Interviewer: The target is an MPN domain-containing protein from Candidatus Roizmanbacteria.

Target sequence: MSIKNLPAFKRPREKIIEQGPHALNDTELLMILLRSGTSGHDVTHLAKSILPSGNISDIHHYSYKELLAKKGLGASGCATILAAREITMRLRMTSQQPSIENVDDLVQIVSHIRNKKKEYFIGIYLNARRQLIQTVTISIGSLNASIVHPREVFEPAIRLGAVNLALAHNHPSGDPQPSHPDILLTQRIARAGDVLGIALIDHIIVCERNYISLQEQNLFKI

Starting binder: MRYKDNTPEGRKEVKRLKKKLDKLMAQNSPKKEIFQVLFALGDYLSDEKWMKPLQRVEKNLKRR

Here is the predicted structure of the unmutated complex.
């Protein structure tokens, strides 16, 4: 394959128009924003220098001075990046996620697994205000909670900066009663959370039309 | 790819990490350093076996 015949649809601007924004990686999105940053430098190389991990999160902590120090990035490019970061922050505030206040809030977050025919084990990662950061699918198809290692639960919590955690899984049988291994796992996760400073606030078991909260049944201590 | 402690290489690494954990606790090292070693142990130990070093860390932190 020859790179000198790259078609127009591989260019970020054409790609976003023809295929939609989800078709682009973070570097490509940044290249669109920097469209006037080619004063003697390849915008591809500039975008990669701004995103060394290839992830847009790299811009989270840049100061104006740090951005300006990057070769090929003038004051206009720095302002563009800072403005994009601020717009993203304001959009997150406008679509503010409510705090998790009760079990029904957790059930709603995992409503999509209630009718699954395989067992899905979900980590629900929350900030200090108990607002949702992200869910992570810990396992699929494993019907025994005893094979979920506490490391698999807490590694994402550390990466995401979570300080509160909830667990959820479904029972395809329609019976939400926890197994003994479910209870033992929950107690182990709670103890590990106390040590790690990441509180387990609940573990819920959902079925299509009902659910159980292990916290409400006093099956582990907060 | 990480192996459980059912291989000679895995058992050797677990011994090394447990010794490192004990040293960090004896020195009252920062929690961050202790947790890094504890999580590294989690790559090798089953959840049941991992709870033992977690309990040791808990006791050490409570004494501070």
């Amino acid at each position: 394959m020859s790179i000198k015949n790259l078609p127009a649809f591989k260019r970020p601007r054409e790609k976003i128009i023809e295929q939609g924004p989800h078709a682009l990686n973070d570097t490509e999105l940044l290249m669109i924003l920097l469209r006037s940053g080619t004063s003697g430098h390849d915008v591809t190389h500039l975008a990669k220098s701004i995103l060394p991990s290839g992830n847009i999160s790299d811009i989270h902590h840049y100061s104006y001075k740090e951005l300006l120090a990057k070769k090929g990035l003038g004051a206009s490019g720095c302002a563009t990046i800072l403005a994009a970061r601020e717009i993203t922050m304001r959009l997150r505030m406008t679509s503010q996620q409510p705090s998790i206040e009760n079990v029904d809030d957790l059930v709603q977050i995992v409503s999509h697994i209630r009718n699954k025919k395989k067992e899905y084990f979900i980590g629900i990662y929350l900030n200090a205000r108990r607002q949702l950061i992200q869910t992570v699918t810990i396992s699929i198809g494993s019907l025994n909670a005893s094979i979920v290692h506490p490391r698999e639960v807490f590694e994402p919590a550390i990466r995401l900066g979570a300080v509160n955690l909830a667990l959820a899984h479904n029972h395809p049988s329609g019976d939400p009663q926890p197994s003994h291994p479910d209870i033992l796992l929950t107690q182990r996760i709670a103890r590990a959370g106390d040590v790690l400073g990441i509180a387990l606030i609940d573990h819920i078991i959902v079925c299509e039309r009902n659910y159980i909260s292990l916290q409400e049944q006093n099956l582990f201590k907060i | 790819m990480r192996y459980k402690d059912n291989t000679p290489e895995g058992r050797k690494e677990v011994k090394r990490l447990k010794k490192k954990l004990d040293k960090l606790m004896a020195q009252n090292s920062p929690k961050k350093e202790i947790f890094q070693v504890l999580f590294a142990l989690g790559d090798y130990l089953s959840d049941e076996k991992w709870m033992k070093p977690l309990q040791r860390v808990e006791k050490n932190l409570k004494r501070r």

Designer: Every structure and binding outcome here is predicted, and none is measured.

Interviewer: The first mutant is E58->R, in the binder's helix 3. Does it become less sticky toward the target?

Designer: The starting binder has no reliable pose, so E58 has no known partner. The mutant is predicted to be about equally sticky. Reversing the charge leaves the pose unsettled, and E58 stays.

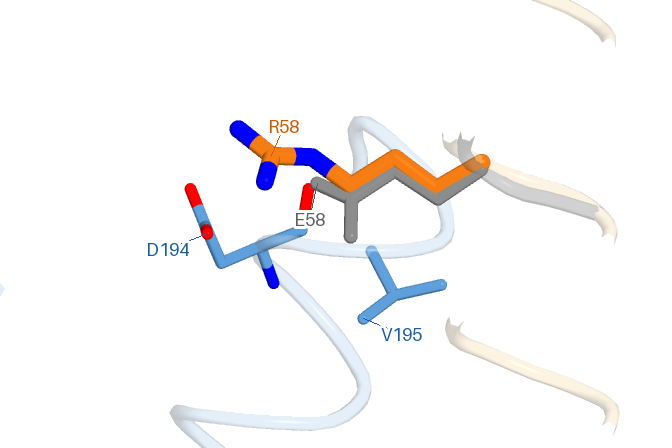
E58->R near target D194 and V195, with the old binder overlaid on the new pose; close-ups show old side chains gray, new ones orange and target residues blue. Each close-up shows one of several predicted models, with close polar atoms joined by dashes; the text goes by what most predictions agree on, which may be fewer bonds.

Interviewer: How does E58->K compare with the parent sequence?

Designer: It probably matches it. Lysine, like arginine, yields no dependable pose, so a positive charge here seems insufficient to dock the binder.

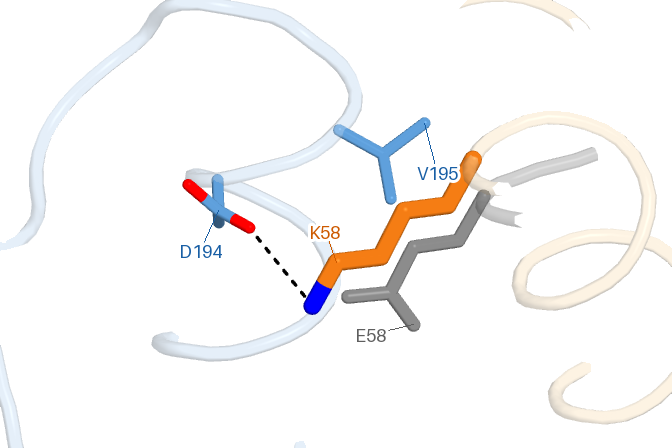
E58->K, with target D194 and V195.

Interviewer: What does D43->W, in helix 2, do to binding?

Designer: Starting from that same unsettled parent, it leaves predicted binding about unchanged. The tryptophan lies against target R151, as aromatic rings often do with arginine, but that brings no clear advantage and D43 stays.

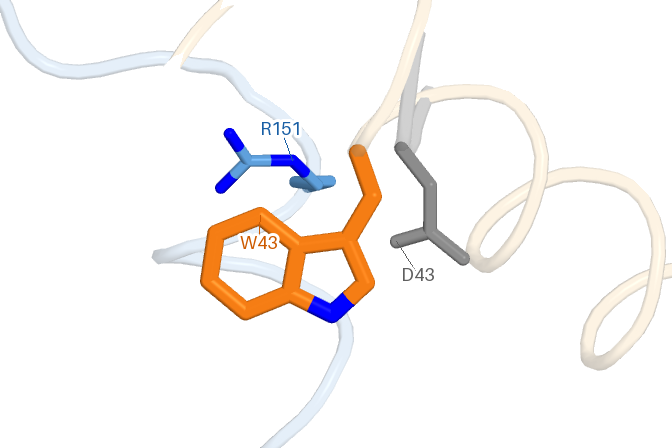
D43->W, with target R151.

Interviewer: With K32->P in helix 2 and Q55->D in helix 3, is the binder less sticky?

Designer: Neither old residue has a trustworthy contact. The mutant is predicted to be stickier, and becomes the parent sequence. D55 forms a salt bridge with target R191, while P32 makes no lasting contact. The charge pair may anchor helix 3, but proline could also influence the fold, so neither change gets sole credit.

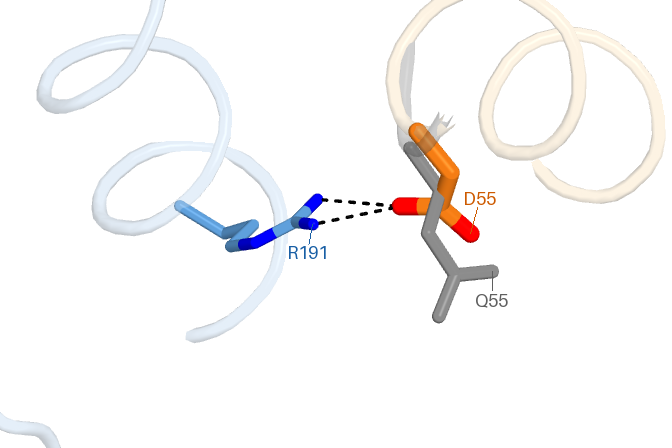
Q55->D, with target R191.

Interviewer: How does G42->V, in helix 2, compare?

Designer: G42 just grazes target H149 and R151. The mutant probably falls far below the parent sequence, and its pose becomes uncertain. Glycine likely permits a close approach that leaves no room for a branched side chain.

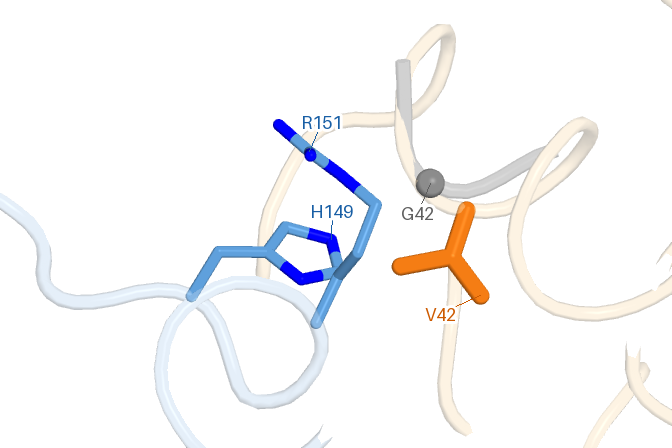
G42->V overlaid on the earlier design's pose, with target H149 and R151.

Interviewer: What is the effect of R2->I, in a binder loop?

Designer: R2 pairs with target E152 but also sits near the positive R151. Predicted binding hardly moves. Isoleucine holds no steady contact, so losing an attraction and a repulsion together may cancel out. R2 stays.

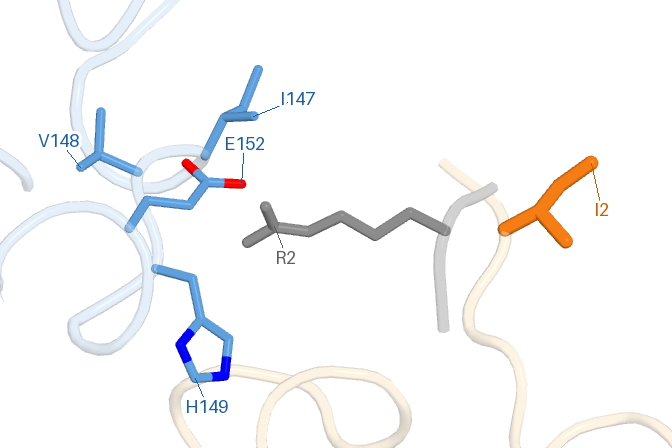
R2->I, with target I147, V148, H149 and E152.

Interviewer: Do E58->Y and L61->I, both in helix 3, make the binder less sticky?

Designer: E58 now bridges to target R191 and rests on V195, close to the negative D194, while L61 brushes V195. Yes, the pair is predicted to be less sticky, and no reliable pose remains. Losing the salt bridge could explain that, though the two changes cannot be separated.

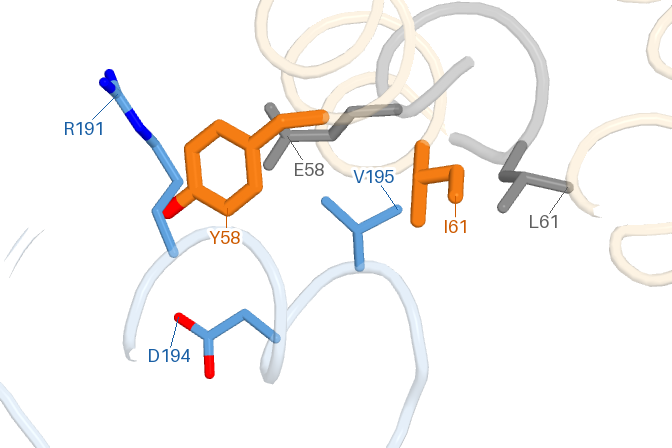
E58->Y and L61->I, with target R191, D194 and V195.

Interviewer: How does F35->L, in helix 2, measure up?

Designer: F35 sits against target L196. The mutant probably underperforms the parent sequence, and cannot be placed with confidence. Leucine is still hydrophobic, but may fill that space less well than the ring.

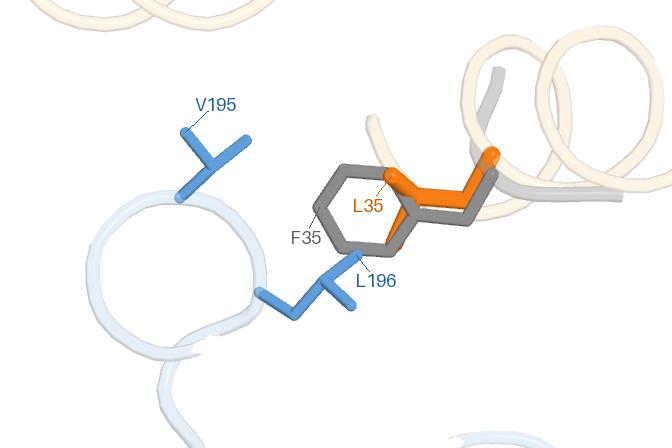
F35->L, with target V195 and L196.

Interviewer: What does W50->Y, in helix 3, do?

Designer: W50 covers target H149, P150 and A192. The change greatly impairs predicted binding, and the pose is no longer dependable. Tyrosine's smaller ring and polar hydroxyl are probably a poor substitute for tryptophan's broad face.

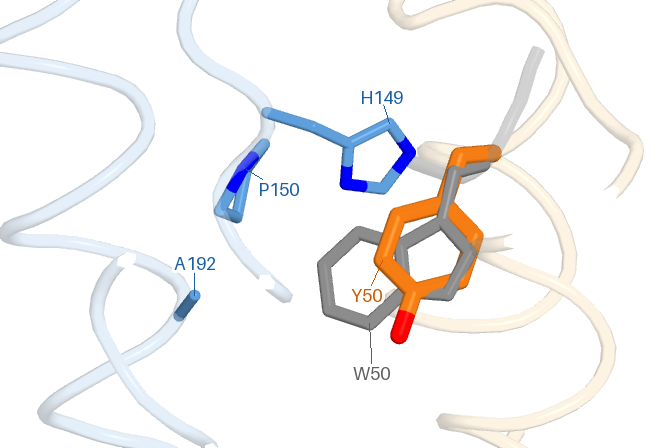
W50->Y overlaid on the earlier design's pose, with target H149, P150 and A192.

Interviewer: With F35->V, replacing the ring against target L196, is the binder less sticky?

Designer: Yes, it is expected to be. Valine still reaches L196, and binder V57 gains contact with target V195, but binder M51 comes away from target R191. Both smaller residues fare worse, which suggests that phenylalanine's size or shape matters.

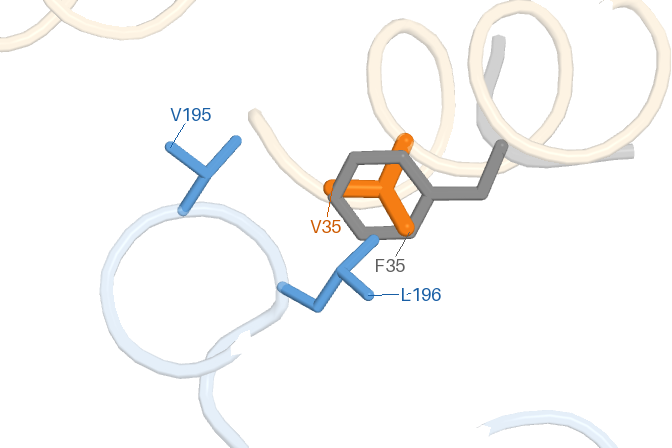
F35->V, with target V195 and L196.

Interviewer: How do F39->A in helix 2 and S46->Y in the following loop compare with the parent sequence?

Designer: F39 nestles among target R151, F154, I158 and L196, and S46 lightly touches H149. The mutant probably does worse, and lacks a clear pose. Alanine may leave a hydrophobic gap, or tyrosine may crowd the loop, or both.

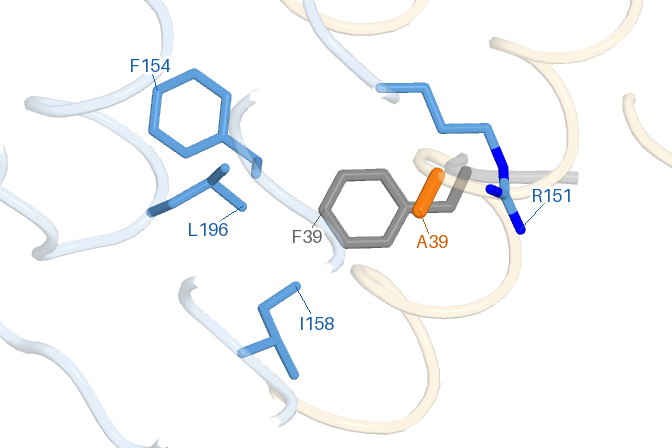
F39->A, with target R151, F154, I158 and L196.

Interviewer: What does E58->D do to binding?

Designer: E58 has its salt bridge to target R191 and its contact with V195, but lies near D194. The change enhances predicted binding and is carried forward. D58 keeps both contacts, also packs against R191, and no longer sits close to D194. The shorter acid seems to retain the attraction while easing the repulsion.

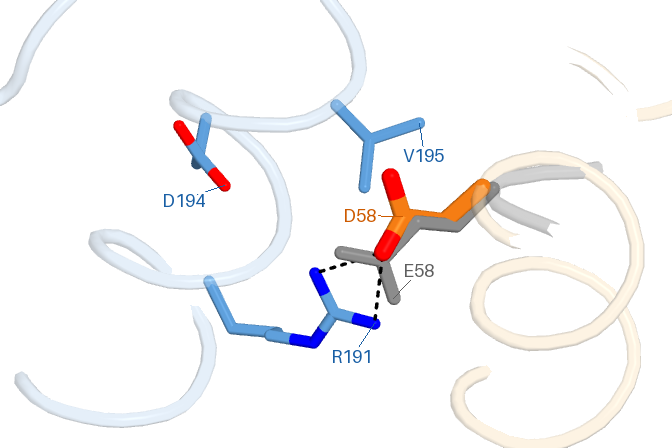
E58->D, with target R191, D194 and V195.

Interviewer: Does F39->L make the binder less sticky?

Designer: In this parent, F39 contacts target F154, I158 and L196, with a backbone hydrogen bond to R151. No, the mutant is predicted to be stickier, and it takes over as the parent sequence. L39 lies against R151 and I158. Leucine may fit more comfortably while staying hydrophobic, though the contacts alone do not explain the gain.

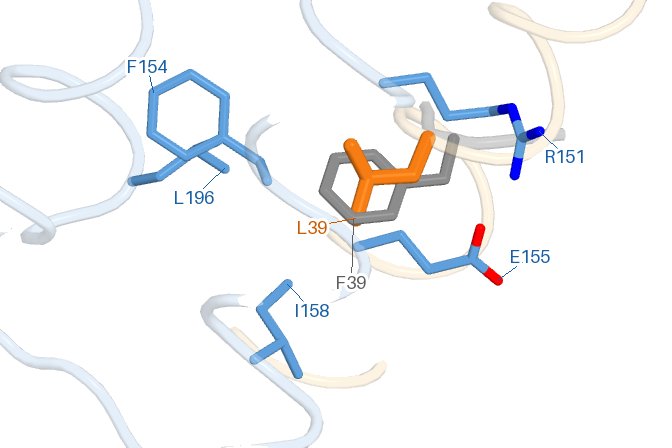
F39->L, with target R151, F154, E155, I158 and L196.

Interviewer: How does D47->A, in helix 3, compare?

Designer: D47 touches target H149 and forms a salt bridge with R188. The mutant probably outperforms the parent sequence, and replaces it. A47 fits against both residues without the bridge. Alanine favors helices and avoids the cost of stripping water from a charge, which may outweigh the lost pairing.

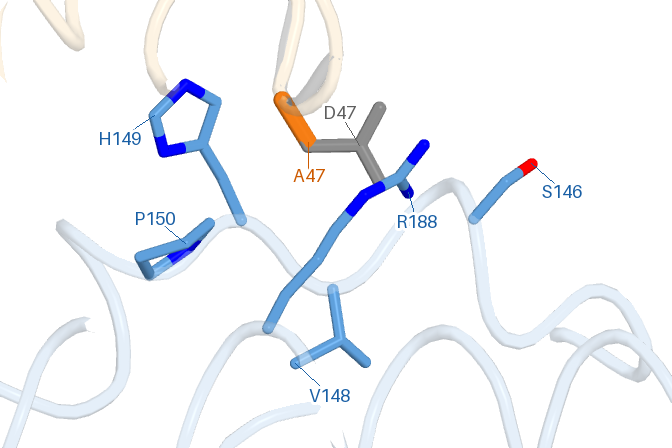
D47->A, with target S146, V148, H149, P150 and R188.

Interviewer: What about the effect of E48->D, next along that helix?

Designer: E48 only skims target R188. Predicted binding stays much the same, so E48 remains. D48 gains a salt bridge with R188, but binder R2 leaves target R151 and E152, and binder L39 loses the backbone hydrogen bond it makes to R151 in the parent. These shifts may offset one another.

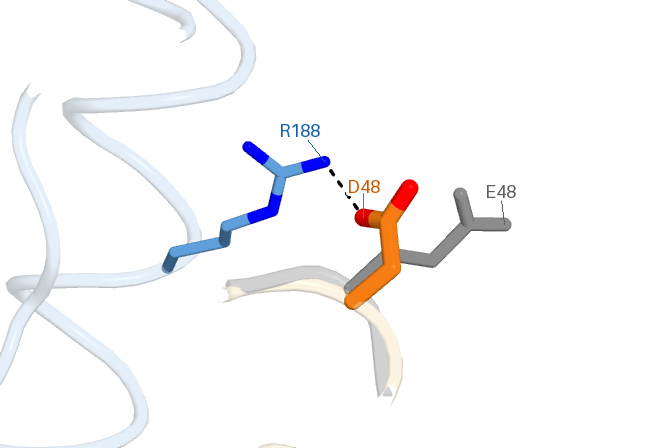
E48->D, with target R188.

Interviewer: With Q36->A, in helix 2, is the binder less sticky?

Designer: Q36 has no regular partner on the target. No, the prediction is about equally sticky. Alanine finds no partner either, so this side chain probably contributes little. Q36 stays.

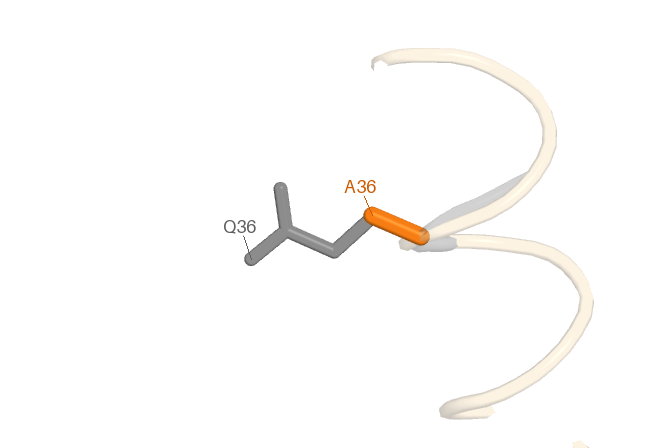
Q36->A, with no target residue close enough to draw.

Interviewer: How do N6->D in a loop and K49->R in helix 3 compare with the parent sequence?

Designer: Neither old residue consistently meets the target. The mutant probably matches the parent and is not kept. The new side chains also stay clear, which may be why. Binder G42 gains a backbone hydrogen bond to target H149, and binder R2 leaves R151 and E152, with no evident net effect.

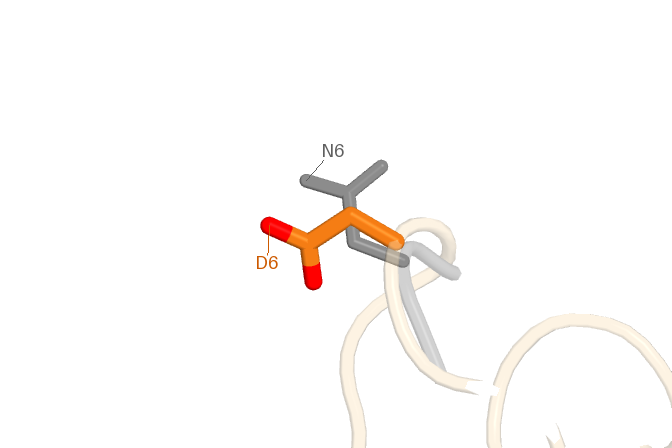
N6->D, with no target residue close enough to draw.

Interviewer: What does L45->I, in the loop between helices 2 and 3, do to binding?

Designer: L45 makes a backbone hydrogen bond to target H149. Predicted binding is essentially unchanged, and L45 stays. Isoleucine preserves that bond, which plausibly depends little on the side chain, while binder R2 again loses its contacts.

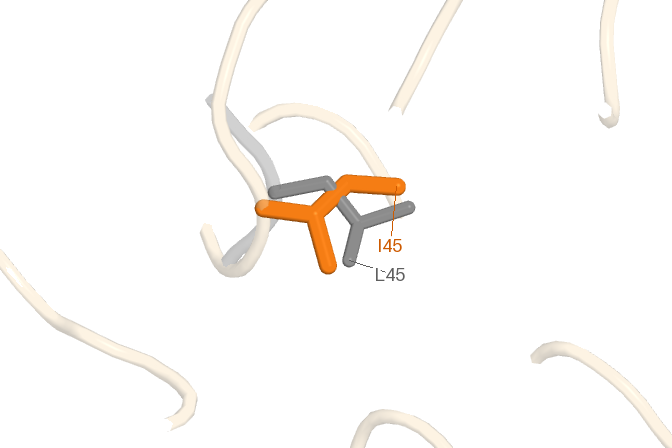
L45->I, with the old binder overlaid on the new pose and no target residue close enough to draw.

Interviewer: Which design comes out best overall?

Designer: The one carrying K32->P, F39->L, D47->A, Q55->D and E58->D. It is predicted to bind far better than the starting binder, with a confidently modelled interface.

Final binder: MRYKDNTPEGRKEVKRLKKKLDKLMAQNSPKPEIFQVLLALGDYLSAEKWMKPLDRVDKNLKRR

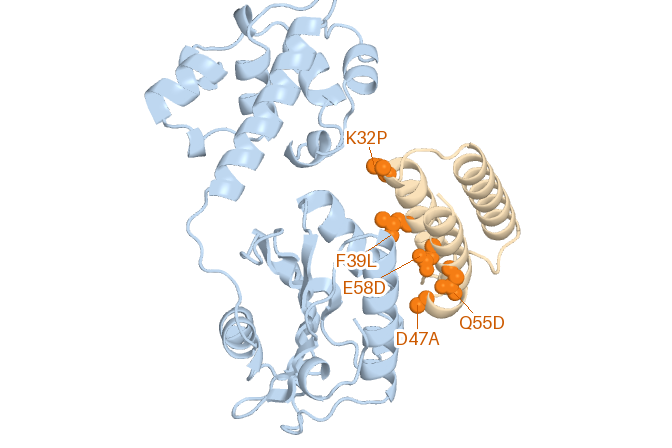
The whole final complex, with the target pale blue, the binder pale orange and side chains that differ from the start as orange spheres.

Interviewer: What does this target want from a binder?

Designer: The predictions favor hydrophobic packing bordered by acids that meet the target's arginines. On the binder, they prefer tryptophan at 50 against target H149, P150 and A192, phenylalanine at 35 against L196, and leucine at 39 beside R151. Binder M51 and L54 extend the packing across target R188, R191, A192 and V195.

Binder D55 and D58 both pair with target R191, and at 58 the shorter acid is preferred, probably because it avoids D194. Binder D43 pairs with target R151, although tryptophan there makes little difference in the starting binder. Near target H149, the models favor small binder residues, glycine at 42 and alanine at 47, with the backbone at 45 supplying a hydrogen bond.

They argue against shrinking the binder's rings at 35 or 50 and against adding bulk at 42. Nor does every salt bridge help: those from binder positions 2 and 48 bring no clear predicted gain, and position 47 does better with alanine than with the acid that forms one.